The target is a DUF6933 domain-containing protein from Gimesia panareensis.

Target sequence: MIFRLTHKLNQKLKTGSLDHLALDQNPFADWSCRLFSADRRQYILLSNTCSLYSCVMPGKGNPDAETFVENALDCLRDFTANDAHQWAFRNFIDPDRETVHFSKALNRSVTTSMNQLVECAQDLLIDNRLPPHEVGYRLNEHLLSCIAATKSDGYGTPRDAFQRMVDAKQVELET

Starting nanobody, numbered sequentially along the chain: DVQLVESGGGLVQPGGSLRLSCAASESTLEDSTIAWYRQGPGEQRELVAVILAIGLALYADSVKGRFTISRDNAKNMVYLLMSNLRPEDTAVYYCNRKNSGPWGQGTQVTVSS

Every structure and outcome here is a computed prediction, with no laboratory measurement behind it.

## Candidate 1: position 53

The variant with A to P at position 53, in CDR2, is predicted to gain affinity. Alanine rests against the target's helical residues S109 and T112, and proline keeps these contacts while reaching S113. Elsewhere, binder L58 picks up target G156 and T157, and binder N99 meets target A148. Proline restricts the backbone, so it may hold the loop in a shape that suits the helix. This candidate becomes the running best.

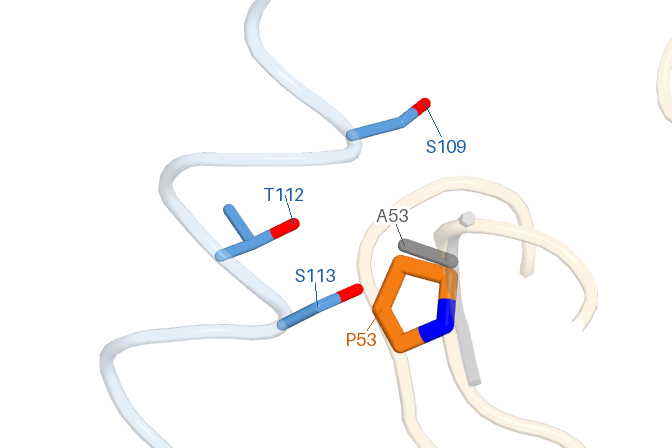
A to P at position 53, with the old side chain in gray, the new one in orange and target S109, T112 and S113 in blue. Each close-up shows one of several predicted models, with close polar atoms joined by dashes; the text counts only contacts that most of the models share.

## Candidate 2: position 53

Here's the takeaway for P to N at position 53: predicted binding deteriorates sharply. Proline sits against target S109, T112 and S113, but with asparagine the model cannot place the binder reliably, leaving no new contacts to compare. Since alanine and proline both fit, the site may prefer a compact, nonpolar residue. P53 stays.

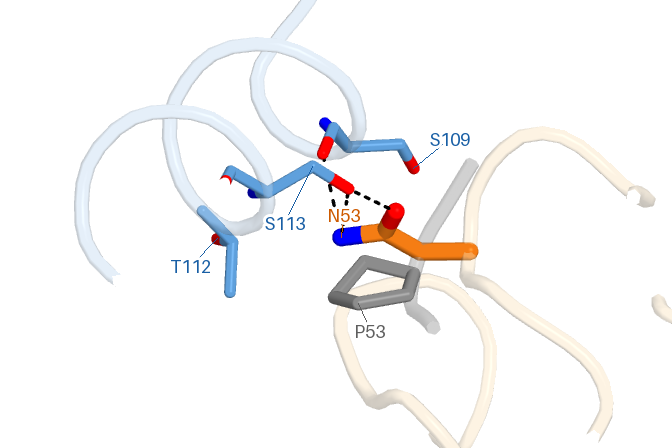
P to N at position 53, beside target S109, T112 and S113.

## Candidate 3: positions 31 and 59

Swapping in D to E at position 31 and Y to F at position 59 is expected to leave the nanobody about as good a binder. In CDR1, glutamate preserves the salt bridge to target R108, though it loses aspartate's close fit against R108 and T112. In CDR2, phenylalanine still lies against target Y155 and keeps the hydrogen bond between their backbones, which suggests that the binder's tyrosine hydroxyl is dispensable. Neither change is carried forward.

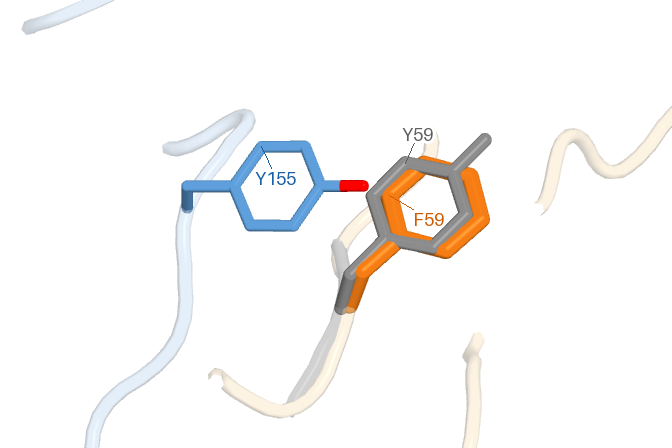
Y to F at position 59, beside target Y155.

## Candidate 4: position 54

Carrying I to H at position 54, the modelled complex appears more stable than the running best. Isoleucine, in CDR2, touches target L52, V110 and S113 and makes a backbone hydrogen bond to S113. Histidine retains that bond and the contact with target L52, and adds hydrogen bonds to the backbone of target T49 and C50.

A ring that can both pack and hydrogen bond plausibly suits this partly polar site. The binder's L52 also reaches target S113, its L56 meets target L52, and its D61 bonds to target S152, while its N99 leaves target A148. H54 joins the running best.

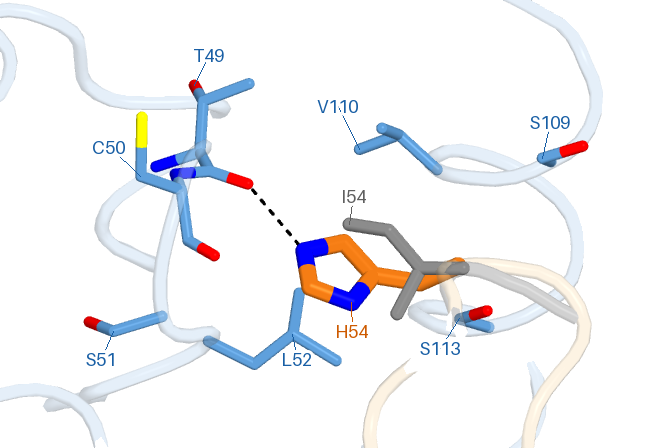
I to H at position 54, among target T49, C50, S51, L52, S109, V110 and S113.

## Candidate 5: position 56

Per the model, L to I at position 56 impairs recognition of the target. This CDR2 leucine lies between target L52 and P158. Isoleucine keeps P158 and touches T157 but loses target L52, and the hydrogen bond from binder D61 to target S152 disappears. The two side chains are equal in size and similarly hydrophobic, so shape is the likely cause: isoleucine branches closer to the backbone. L56 stays.

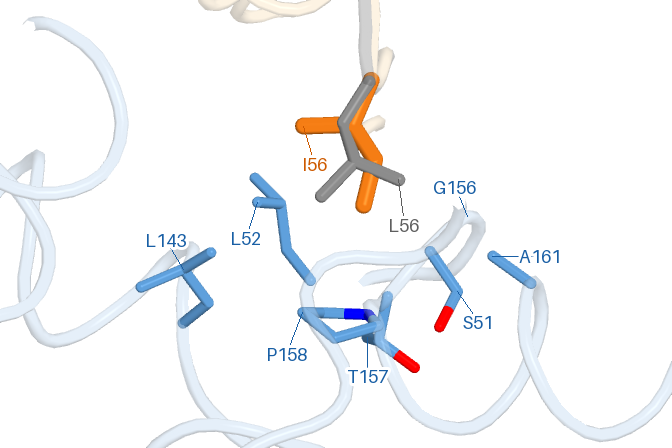
L to I at position 56, near target S51, L52, T157 and P158.

## Candidate 6: positions 56 and 58

L to I at position 56 with L to N at position 58: predicted binding is far down against the running best. No dependable arrangement of the complex emerges. In the running best, CDR2 residue L58 covers target L143, L144, G156 and T157. The isoleucine alone does less harm, so the extra loss points to asparagine, whose polar amide is probably a poor partner for the target's leucines. Both changes are dropped.

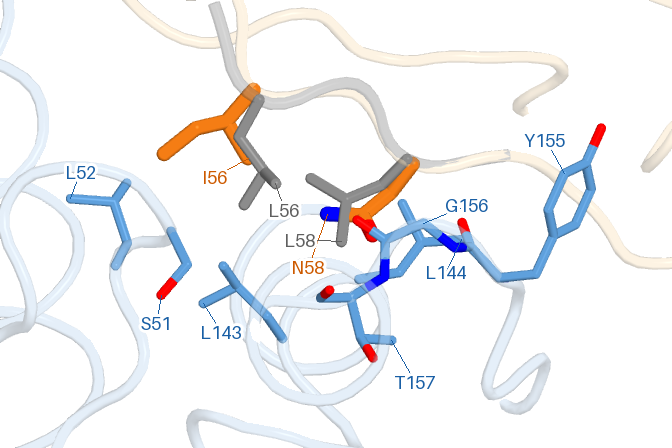
L to I at position 56 and L to N at position 58, laid onto the earlier design's pose near target L52, L143, L144 and T157.

## Candidate 7: positions 56 and 98

The variant with L to F at position 56 and K to V at position 98 gains affinity in the prediction. Where leucine touches target L52 and P158, phenylalanine extends to S51, G156, T157 and A161 as well, apparently filling the site more completely. In CDR3, valine keeps lysine's contact with target I147 and adds A148, putting an uncharged side chain on a nonpolar patch.

Binder E30 gains a salt bridge to target R108, and binder T33 a hydrogen bond to target Q116. Binder H54 meets target S109 but loses its bonds to T49 and C50, and binder D31 fits less closely against R108. The two changes arrive together, so neither can take the credit alone. Both enter the running best.

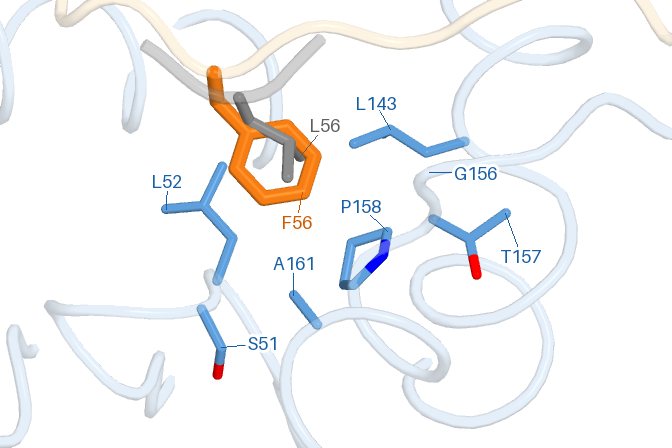
L to F at position 56, among target S51, L52, G156, T157, P158 and A161.

## Candidate 8: position 56

For F to W at position 56, the takeaway is that computed binding deteriorates badly. Tryptophan keeps target S51, T157, P158 and A161 and hydrogen bonds to the backbone of G156, which binder L58 now touches too. However, it loses target L52, as isoleucine does. The larger ring may be unable to settle against that residue, and the new bond evidently does not compensate. F56 stays.

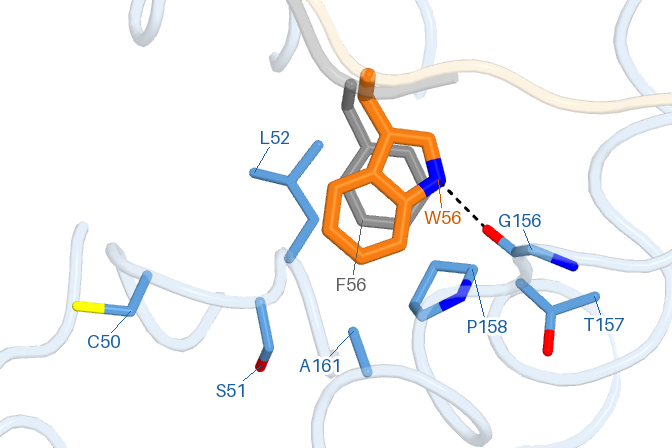
F to W at position 56, among target S51, L52, G156, T157, P158 and A161.

## Candidate 9: position 59

Swapping in Y to N at position 59 is predicted to make the nanobody a much weaker binder. Tyrosine lies against target Y155 and pairs with its backbone, whereas asparagine leaves Y155 and pairs with G156. Binder framework residue L47 shifts to Y155, abandoning target L144 and A148, and binder F56 loses target T157. Given that phenylalanine is tolerated here, the aromatic ring seems to keep this part of the interface aligned. Y59 stays.

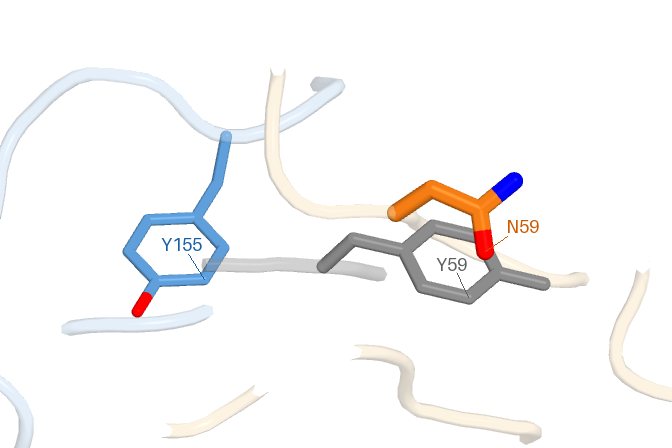
Y to N at position 59, beside target Y155.

## Candidate 10: position 33

With T to I at position 33, the predicted complex appears far less stable than the running best. This CDR1 threonine hydrogen bonds to target Q116. Isoleucine touches Q116 and I147 but has no hydroxyl to make that bond. Binder L47 also trades target A148 and T150 for Y155, and binder P53 exchanges its contact with target S113 for a backbone bond to S109. The lost polar partner and added bulk may both contribute. T33 stays.

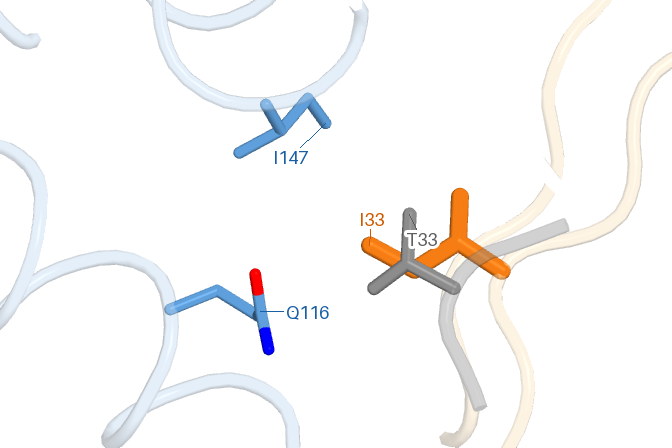
T to I at position 33, beside target Q116 and I147.

## Candidate 11: position 50

According to the model, V to P at position 50 severely impairs recognition of the target. Both residues touch target L144 from the start of CDR2, so that contact does not explain the result. Binder L47, however, leaves target L144, A148 and T150 for Y155. Proline lacks a backbone NH and may distort the strand that supports the loop. V50 stays.

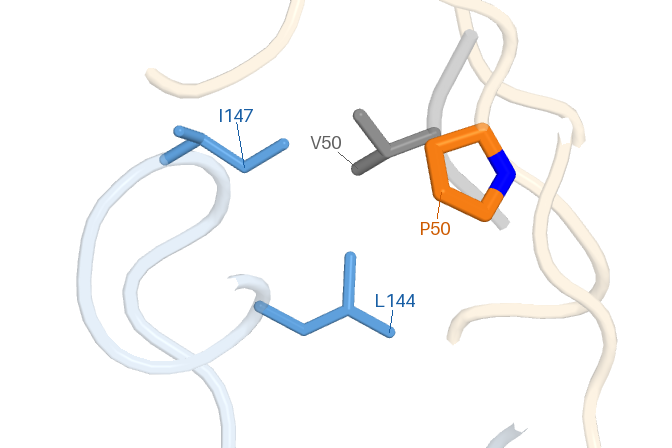
V to P at position 50, beside target L144 and I147.

## Candidate 12: positions 53 and 56

P to S at position 53 with F to L at position 56: expected binding falls far below the running best. The model finds no trustworthy placement for the binder. The pair removes both the proline against target T112 and S113 and the ring between target L52 and P158. Leucine at 56 supports a complex in earlier designs, which casts suspicion on serine, but the effects are not separated. Neither change is kept.

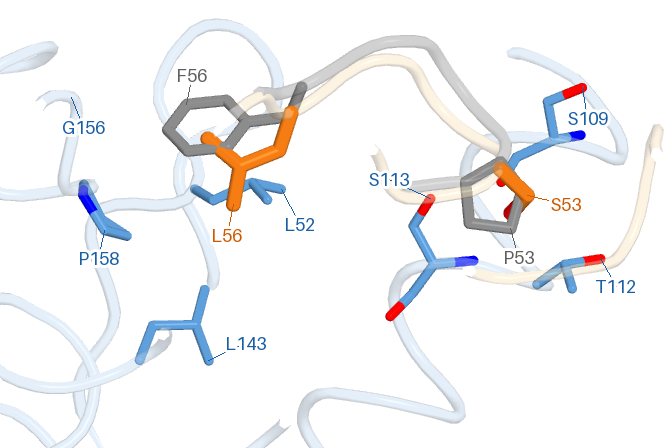
P to S at position 53 and F to L at position 56, laid onto the earlier design's pose near target L52, T112, S113 and P158.

## Candidate 13: position 30

The variant with E to Y at position 30 roughly keeps its predicted affinity. Glutamate, in CDR1, forms a salt bridge with target R108, while tyrosine finds no lasting contact with the target. The bridge therefore seems to add little, perhaps because binder D31 already pairs with the same arginine. The running best keeps E30.

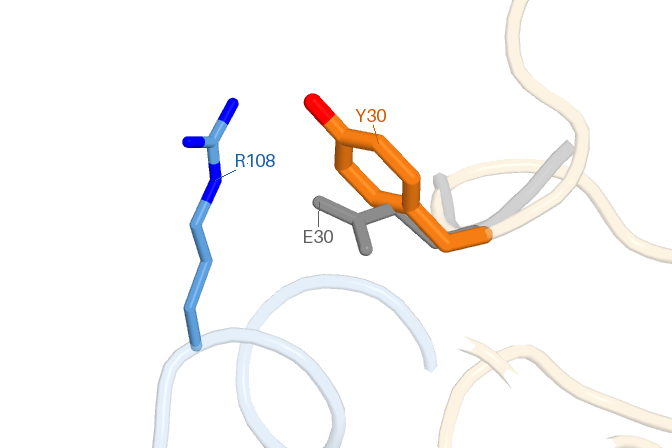
E to Y at position 30, near target R108.

## Candidate 14: position 52

The takeaway for L to N at position 52 is that modelled binding deteriorates steeply. The binder's leucine, in CDR2, spans target S113 and I147, which lie on separate helical stretches. With asparagine, the binder's placement becomes too uncertain to interpret. An amide is probably costly to bury beside I147, despite being similar to leucine in shape. Binder L52 stays.

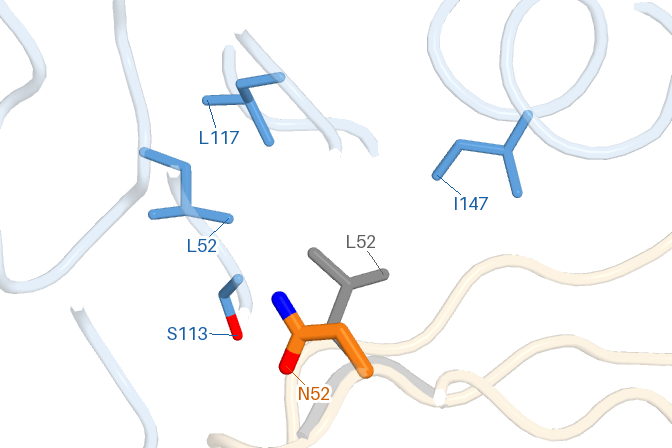
L to N at position 52, laid onto the earlier design's pose near target S113, L117 and I147.

## Candidate 15: positions 52 and 53

Swapping in L to T at position 52 and P to V at position 53 is expected to leave a far weaker binder. Again, no reliable complex is predicted. Threonine is shorter and more polar than the leucine that reaches target I147, and valine lacks the ring that restrains the loop beside target T112 and S113. Either could be responsible, and both are discarded.

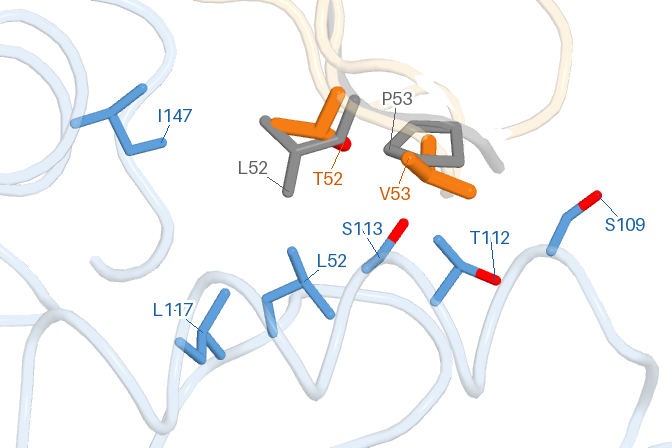
L to T at position 52 and P to V at position 53, laid onto the earlier design's pose near target T112, S113 and I147.

## Candidate 16: position 56

Carrying F to P at position 56, the computed complex appears less stable than the running best. Proline keeps target L52, T157, P158 and A161 but misses S51 and G156. Binder H54 regains its bond to target T49, yet the binder loses its links from E30 to target R108, T33 to target Q116, and L52 to target S113. The smaller ring probably underfills the site and may reshape the loop. F56 stays.

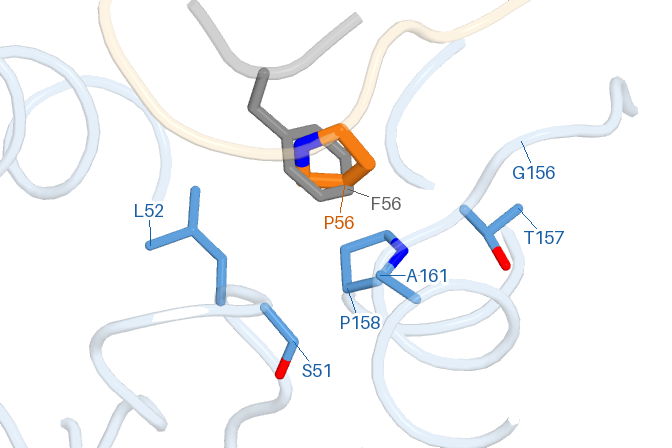
F to P at position 56, among target S51, L52, G156, T157, P158 and A161.

## What the predictions favor

The overall best is candidate 7, which carries A to P at position 53, I to H at position 54, L to F at position 56 and K to V at position 98. Its interface is modelled with confidence, and it is predicted to bind far better than the starting nanobody.

Final sequence: DVQLVESGGGLVQPGGSLRLSCAASESTLEDSTIAWYRQGPGEQRELVAVILPHGFALYADSVKGRFTISRDNAKNMVYLLMSNLRPEDTAVYYCNRVNSGPWGQGTQVTVSS

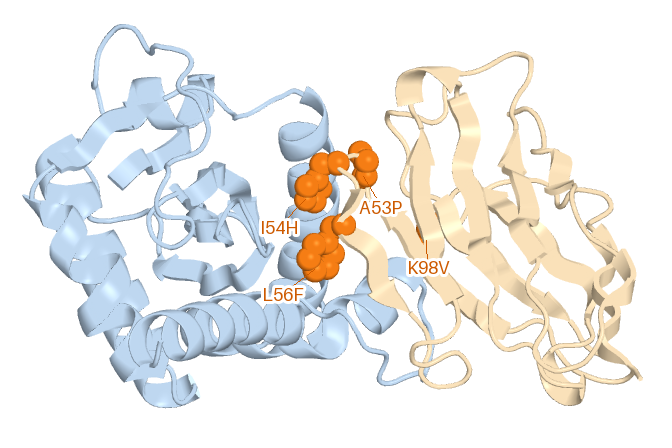
The final complex, with the target in pale blue, the binder in pale orange and the side chains that differ from the start as orange spheres.

CDR2 carries most of the interface. Against the target helix bearing T112 and S113, the predictions favor proline at binder position 53 and histidine, which both packs and hydrogen bonds, at 54. At 56 they favor a hydrophobic side chain that reaches both target L52 and P158, with phenylalanine in the best design.

The target's nonpolar patch of L143, L144, I147 and A148 is best met by leucines at binder positions 47, 52 and 58 and valines at 50 and 98, although 47 is never varied and 98 never changed alone. Target Y155 calls for an aromatic ring at binder position 59, and target Q116 for a small hydrogen-bonding residue at 33. Near target R108 there is more freedom: either acid serves at binder position 31, and the one at 30 appears optional.

The predictions argue against asparagine at binder positions 52, 53, 58 and 59, proline at 50, isoleucine at 33, and isoleucine, proline or tryptophan at 56. A new contact or hydrogen bond is no guarantee of a gain when it displaces the packing around it.